# Side-chain changes in a minibinder against an Acinetobacter protein

The target is a type I secretion C-terminal target domain-containing protein from Acinetobacter defluvii; the sequence used here may be a single domain of it. The site spans strands bearing hydrophobic side chains and aspartates, along with neighboring loops and helices.

Target sequence: MDGNDIIKSGSGDDLIRGGNGDDVIDAGAGDDLIIAGAGNDQISGGAGHDLLIFELLESFDATGGNGIDTWTDFHVGDVKTDADADMINISALLSGSSTDLKDYISVKDDGQGNTILSIDRDGSADNTTYNPTELLVLQGVTKTDELLDQLINNGQLF

Starting binder, 76 residues: EDYAEVKDEGDYIVVRDKDGKTFKIKKESFFYKSSYRSLKASDVKSIYFFPFFYNGKKKQGLAILTKKGKLLFLMN

The predicted pose of the binder on its target:
Amino acid sequence: MDGNDIIKSGSGDDLIRGGNGDDVIDAGAGDDLIIAGAGNDQISGGAGHDLLIFELLESFDATGGNGIDTWTDFHVGDVKTDADADMINISALLSGSSTDLKDYISVKDDGQGNTILSIDRDGSADNTTYNPTELLVLQGVTKTDELLDQLINNGQLF
Amino acid sequence: EDYAEVKDEGDYIVVRDKDGKTFKIKKESFFYKSSYRSLKASDVKSIYFFPFFYNGKKKQGLAILTKKGKLLFLMN
Repeated sequence: MDGNDIIKSGSGDDLIRGGNGDDVIDAGAGDDLIIAGAGNDQISGGAGHDLLIFELLESFDATGGNGIDTWTDFHVGDVKTDADADMINISALLSGSSTDLKDYISVKDDGQGNTILSIDRDGSADNTTYNPTELLVLQGVTKTDELLDQLINNGQLF
Repeated sequence: EDYAEVKDEGDYIVVRDKDGKTFKIKKESFFYKSSYRSLKASDVKSIYFFPFFYNGKKKQGLAILTKKGKLLFLMN
């Protein structure tokens, strides 16, 4: 699990852990759970409902020890109606008092047709230990003014 | 793998984690219309626990891997 790994899970529903290092993960078809771990990881979820989970690996780190990851084929859609809609779980990283995800997560355009999710683990209103930092690049997802609300209302960010 | 016990209770699955904490989760996907009503405690191979926020409340999610290789996302 340490070192830069290439992980290809194939078809079927899988639970995938990347571990330490900069990993390349291809979850393949099926509904997959992905825990990319530490390092800067590249993730393909493939078809199906795929869930990327950010665990708290380093409590004093701005990303919780997760580095900055890239999801190459994230599918925007309502999880209740779109069989390929993907999901991101960041709740373990949040240390503030707000239960409103928009106090912790922002999105921005990288100028190349991708969206970057940034996290402020203690919230924008608390102005304490953490500054917003980049956590996840959604490659090929166009940043719109509505995107963050869309991800939350779609059940894709929680 | 991360659980001590799992039991059926009607439309719910009751899970006790390795720390002794008990969770009662409806046999339904939080996100899907279709139910997991056919899920039985005996089908469970492993459970991954994750926190999430919903409507201003902190909740417990479960990703259940069945013995037949299906991954089910239960969130209450």

All structures and outcomes here come from computation, and none from an experiment. Each trial changes the binder and is compared with the working design, the best one up to that point.

## Trial 1: F31L and F52S

Binder loop residue F31 rests against target V79 and G155, while F52, on binder strand 4, meets target F158. What happens without these two rings?

Prediction: Binding is essentially unchanged, and the starting design stays. The leucine only grazes target V79, K80 and M87, as the serine does target N89, S91 and F158. Neither ring appears essential.

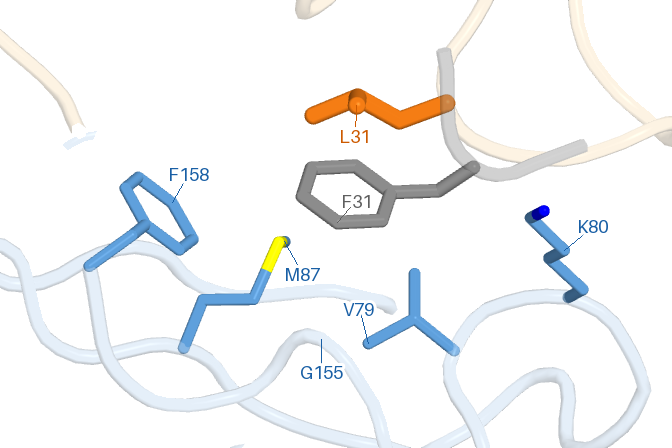
F31L near target V79, K80 and M87, with the old side chain gray, the new one orange and target residues blue. Only one of the repeated predictions is pictured each time, with dashes for its possible hydrogen bonds; the text goes by what most predictions agree on, which may be fewer bonds.

## Trial 2: F53L and K70H

Binder F53, on strand 4, touches target S91, L94, T99 and L101; binder K70, on strand 6, forms a salt bridge with target D13. How do leucine and histidine compare?

Prediction: The variant scores about level with the working design and is not kept. Leucine still reaches target T99 and L101, and its backbone hydrogen-bonds to target S91. Histidine hardly meets target D13, but binder K33 takes up that salt bridge, perhaps compensating.

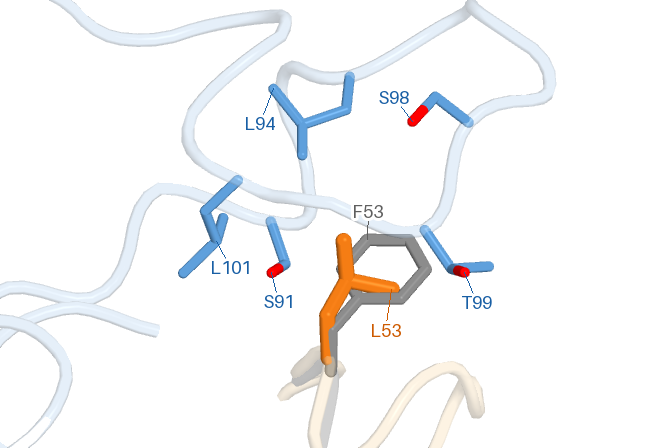
F53L beside target S91, L94, T99 and L101.

## Trial 3: F31E and F50W

Binder F31 contacts target V79 and G155, and binder F50, on strand 4, lies against target L51, I53 and F158. What do a charge and a larger ring do here?

Prediction: The pair is computed to be strongly unfavorable. No reliable binding arrangement emerges, so the new contacts are unknown. Tryptophan may fit the hydrophobic patch poorly, and glutamate is a poor partner for valine.

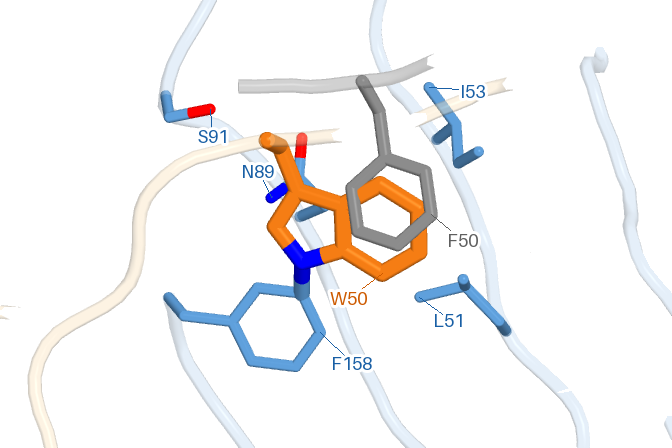
F50W with target L51, I53 and F158.

## Trial 4: Y32W and F52Y

Binder loop residue Y32 leans on target H49, and binder F52 on target F158. What follows from enlarging both?

Prediction: The variant is expected to bind more weakly. Tryptophan adds target V79 and M87 to its contacts, and tyrosine keeps target F158. Binder K33 gains a salt bridge to target D13, but binder F73 loses target M87, which suggests that the tryptophan competes with existing packing.

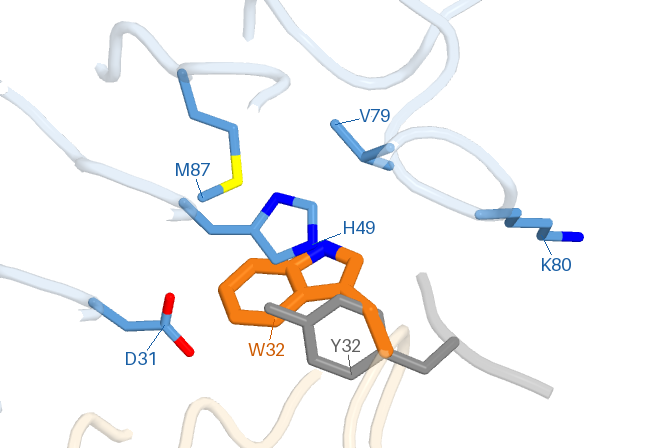
Y32W among target H49, V79 and M87.

## Trial 5: F30L and F31E

In the binder's loop, F30 just brushes target K80, while F31 sits on target V79 and G155. How does the loop fare with leucine and glutamate?

Prediction: This pair scores below the working design. Neither new residue holds a lasting target contact, so lost packing is a plausible cause. The milder drop than in trial 3, which shares F31E, hints that F50W contributes to the damage there.

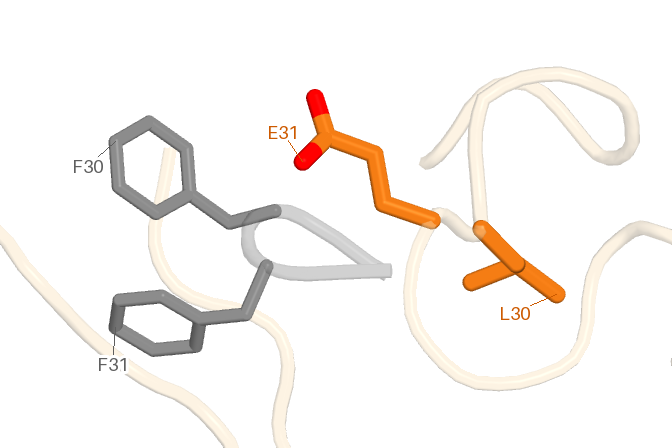
F31E and F30L, with the old binder overlaid on the new pose and no target residue near enough to draw.

## Trial 6: Y32N and F52V

Binder Y32 contacts target H49, and binder F52 contacts target F158. What if both side chains shrink?

Prediction: Computed binding is improved, and this becomes the working design. Asparagine meets target K80, while valine retains target F158. Nearby, binder F30 gains target F158, binder F31 gains target H49, and binder K58 hydrogen-bonds to the backbone of target S91. Binder F50 and M75 release target F158, and binder F73 releases target M87. Smaller residues may let the loop settle differently, though neither change can be credited alone.

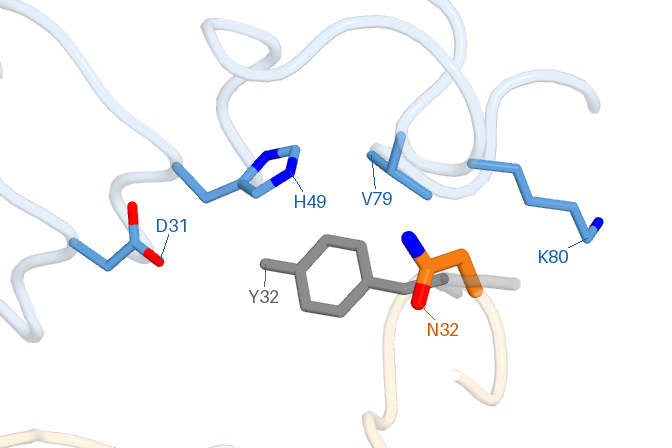
Y32N near target D31, H49, V79 and K80.

## Trial 7: F31S and F50K

Binder F31 now touches target H49, V79 and M87, and binder F50 covers target L51 and I53. How do polar replacements perform?

Prediction: They are expected to destabilize the complex severely, and the binder cannot be placed with confidence. Burying lysine's charge against leucine and isoleucine is probably costly, and serine offers little packing surface.

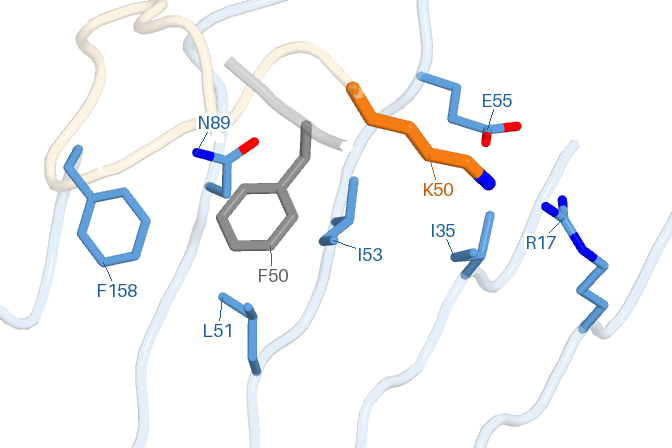
F50K, overlaid on the earlier design's pose, with target I35, L51, I53 and E55.

## Trial 8: F30W and F50K

Binder F30 lies against target F158, and binder F50 against target L51 and I53. What does the same lysine do when paired with a larger loop ring?

Prediction: The variant scores far below the working design, again with no dependable placement. Two large losses sharing F50K point toward a need for hydrophobic packing there, although neither isolates the change.

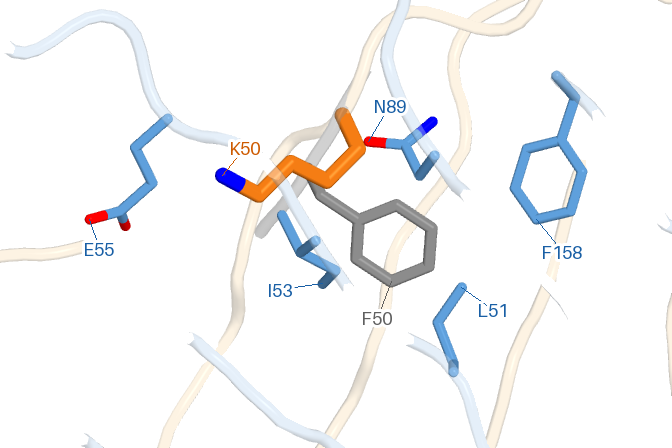
F50K beside target L51, I53, N89 and F158.

## Trial 9: F30S and F53H

Binder F30 touches target F158. Binder F53 contacts target L94, T99, L101 and Y104, with a backbone hydrogen bond to target S91. What comes of making both more polar?

Prediction: The variant is modelled to bind more tightly and becomes the working design. Histidine keeps the backbone bond and most of the packing, and adds a side-chain hydrogen bond to target S91. Serine has no stable contact, but binder F31 moves from target H49 to F158, and binder N32 leaves target K80 to touch target H49 and hydrogen-bond to target D31. Either the new bond at position 53 or the rearranged loop could explain the gain.

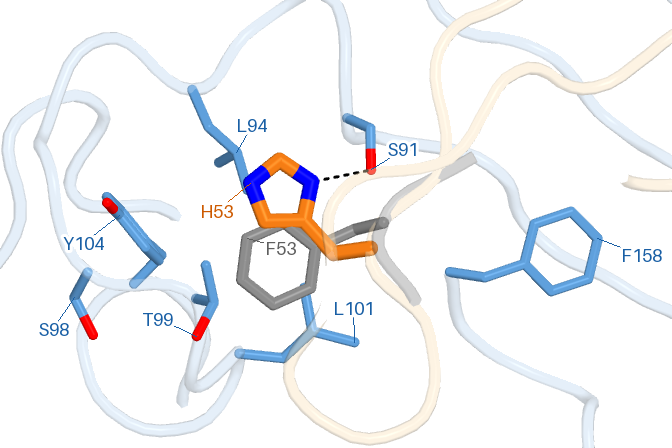
F53H among target S91, L94, T99 and L101.

## Trial 10: N32Y and L71W

Binder N32 engages target D31 and H49. Binder L71, on strand 6, nestles against target D13, D32 and L33, its backbone bonded to that D13. How do aromatics serve at these positions?

Prediction: Modelled binding is reduced. Tyrosine touches target H49, V79 and M87 but lacks the hydrogen bond to target D31; tryptophan adds contacts with target D14 and L15. Binder K33 loses its salt bridges to target D13 and D31, so the extra packing may not repay the lost polar interactions.

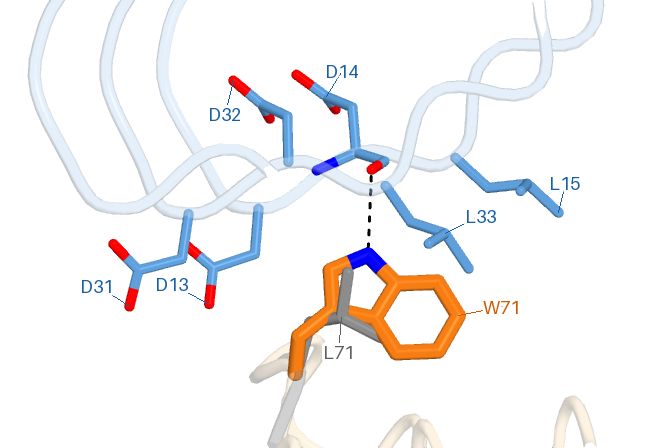
L71W with target D13, D14, L15, D32 and L33.

## Trial 11: V52E and L71Y

Binder V52 rests on target F158, and binder L71 on target D13, D32 and L33. What is the effect of glutamate and tyrosine?

Prediction: The combination is computed to be highly unfavorable, leaving no trustworthy pose. Glutamate may be ill suited to a phenylalanine neighbor on an acidic protein, and tyrosine may crowd the space that leucine fills.

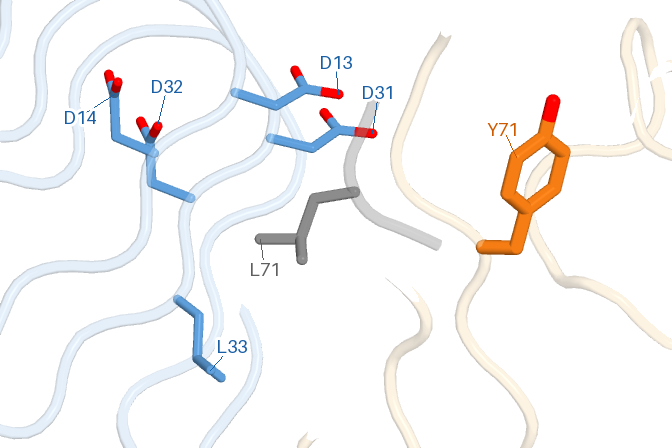
L71Y, superimposed on the earlier design's pose, near target D13, D32 and L33.

## Trial 12: H53L and K57N

Binder H53 hydrogen-bonds to target S91 and touches target L94, T99 and L101; binder K57, on strand 5, only skims target T99. What do leucine and asparagine bring?

Prediction: Expected binding is about the same, so the working design stays. Leucine preserves the backbone bond and the contacts with target T99 and L101, while asparagine finds no steady partner. Histidine's side-chain bond thus seems dispensable, and F30S may matter more in trial 9.

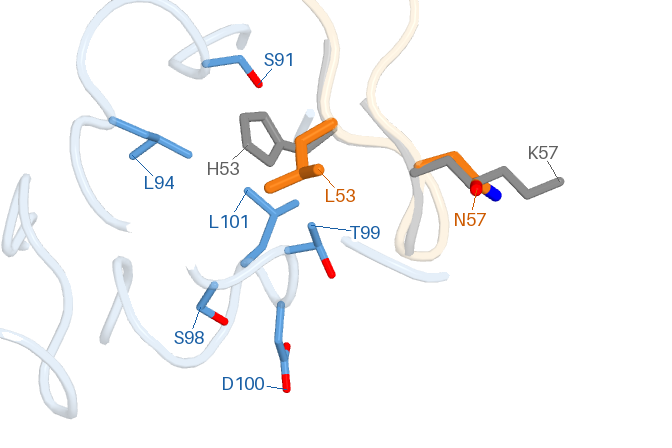
H53L and K57N near target S91, T99 and L101.

## Trial 13: Y48L and L71W

Binder Y48, on strand 4, spans target L33, I35 and I53 and hydrogen-bonds to target E55. Binder L71 meets target D13, D32 and L33. What if the first shrinks and the second grows?

Prediction: The variant is expected to bind far more weakly. It adopts a different pose, where leucine touches only target L33. Tryptophan loses the backbone bond to target D13 and reaches target H49, L51 and M87. Tyrosine's ring and hydroxyl probably help position the binder, though L71W may share the blame.

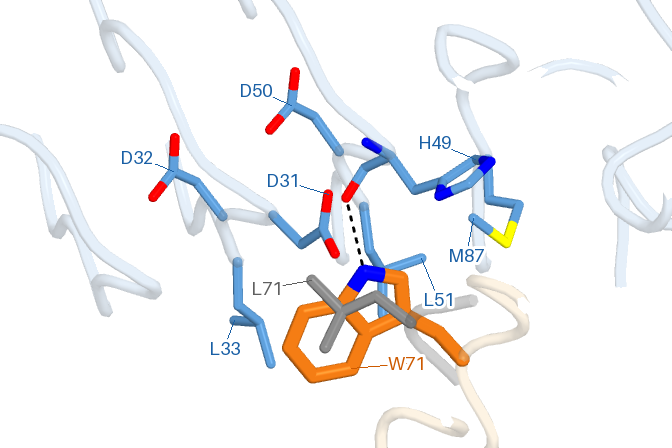
L71W near target D31, H49, L51 and M87, with the old binder overlaid on the new pose.

## Trial 14: P51L and V52E

Binder P51, on strand 4, fits against target S91 and A92 and makes a backbone hydrogen bond to target N89. Binder V52 touches target F158. How does the strand respond to leucine and glutamate?

Prediction: Computed binding is sharply reduced, and the binder's placement is uncertain. This second large loss with V52E casts suspicion on the charge, but removing proline may also alter the strand's shape.

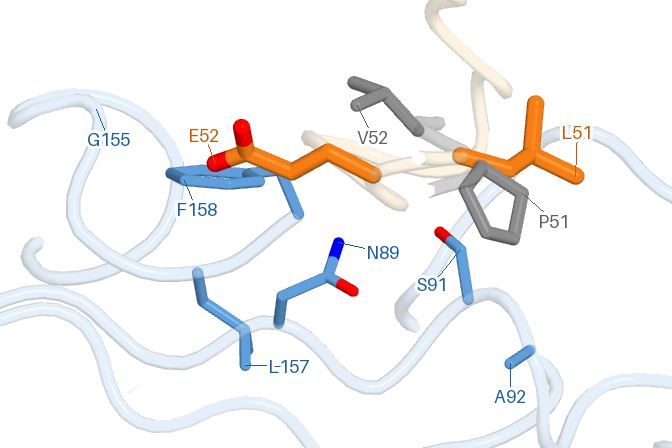
P51L and V52E, overlaid on the earlier design's pose, with target N89, S91, A92 and F158.

## Trial 15: P51T and V52T

Binder P51 engages target N89, S91 and A92, and binder V52 engages target F158. What about threonine at both?

Prediction: The pair scores far below the working design. Both threonines keep the old contacts, which therefore do not explain the drop. Elsewhere, binder G56 and K58 lose target T99 and binder F50 loses target F158, although the lysine gains a bond to the backbone of target L94. Proline's rigidity may help align this stretch.

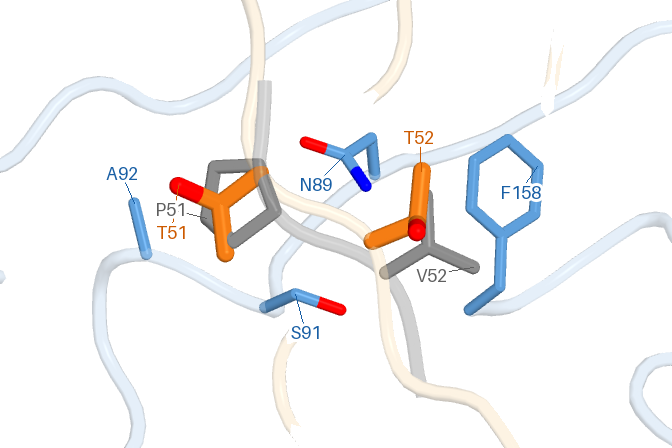
P51T and V52T beside target N89, S91, A92 and F158.

## Trial 16: Y48R and K70I

Binder Y48 covers target L33, I35 and I53 and bonds to target E55; binder K70 scarcely reaches target D13. What results from adding one positive charge and removing another?

Prediction: The changes are computed to destabilize the complex greatly. Arginine touches target I35 and pairs with target E55, but lies near positively charged target R17. Isoleucine meets target D31 and D32, the pose shifts, and binder N32 loses target D31 and H49. Repulsion and lost aromatic packing plausibly outweigh the new salt bridge.

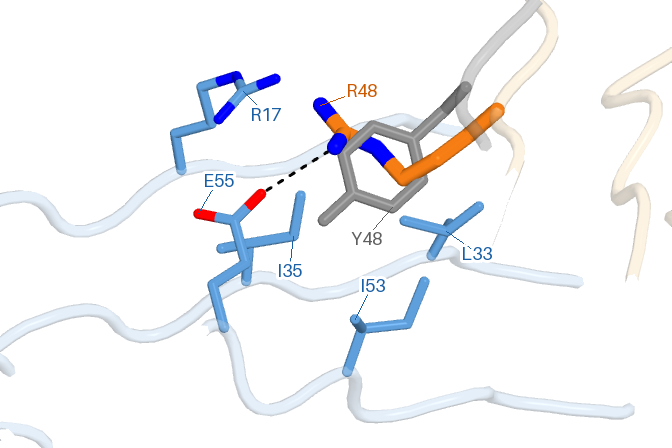
Y48R among target R17, I35, I53 and E55.

## Trial 17: K33A and P51A

Binder loop residue K33 forms salt bridges with target D13 and D31, while binder P51 contacts target N89, S91 and A92. What happens when both become alanine?

Prediction: Much weaker binding is expected. The salt bridges vanish, and binder A51 keeps target N89 and S91 but loses target A92. Hydrogen bonds from binder H53's side chain to target S91 and from binder G56 to target T99 also disappear. Lost charge pairing and a looser backbone could both contribute.

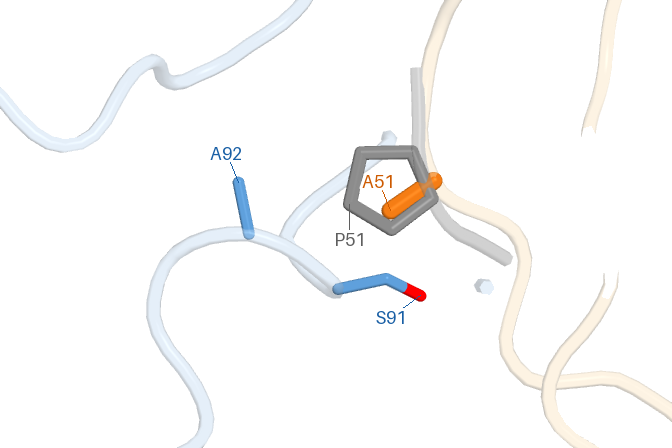
P51A next to target S91 and A92.

## Trial 18: Y48W and F50D

Binder Y48 contacts target L33, I35, I53 and E55, and binder F50 contacts target L51, I53, N89 and F158. How do tryptophan and aspartate suit this surface?

Prediction: The variant scores far below the working design and yields no convincing pose. Aspartate would put a charge on hydrophobic residues, and tryptophan lacks the hydroxyl that likely bonds to target E55.

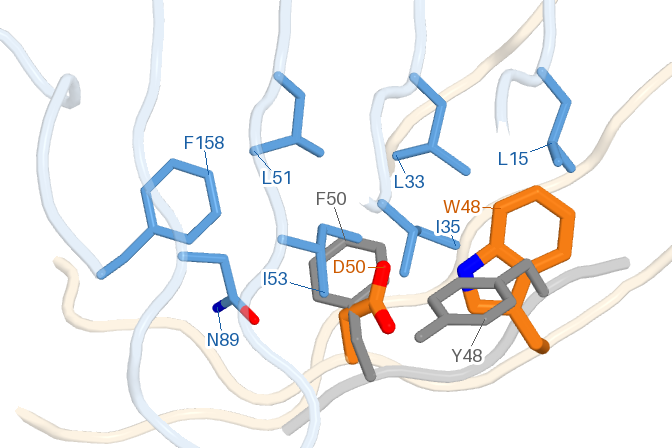
Y48W and F50D, superimposed on the earlier design's pose, with target L33, I35, L51 and I53.

## The final design: F30S, Y32N, F52V and F53H

The best design overall comes from trial 9 and also carries the changes from trial 6. It scores far above the start, and its interface is predicted with confidence.

Final sequence: EDYAEVKDEGDYIVVRDKDGKTFKIKKESSFNKSSYRSLKASDVKSIYFFPVHYNGKKKQGLAILTKKGKLLFLMN

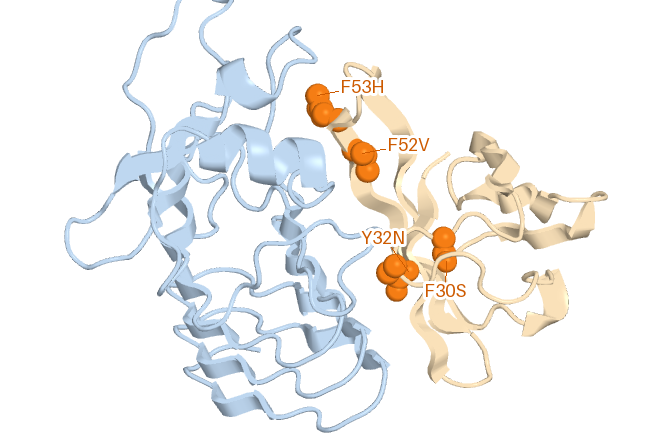
The final complex, with the target pale blue, the binder pale orange and the side chains changed by F30S, Y32N, F52V and F53H as orange spheres.

## What this target wants from a binder

The predictions favor a hydrophobic center on binder strands 4 and 6. Binder Y48 and F50 cover target L33, I35, L51 and I53, with the tyrosine also bonding to target E55, while binder L71 and the unvaried F73 extend the packing. Proline is favored at binder position 51, where it may align the backbone bonds to target N89, S91 and T99.

Around that center, the predictions favor a small uncharged residue at binder position 52 and histidine or leucine at 53. In the binder's loop they favor serine at 30, a hydrophobic residue at 31, asparagine at 32, and lysine at 33 facing target D13 and D31.

Changes to avoid in the binder are charge or extra bulk at 50, glutamate at 31 or 52, large aromatics at 32 or 71, and replacement of Y48 or P51. Because every trial pairs two changes, these preferences for single positions remain inferences.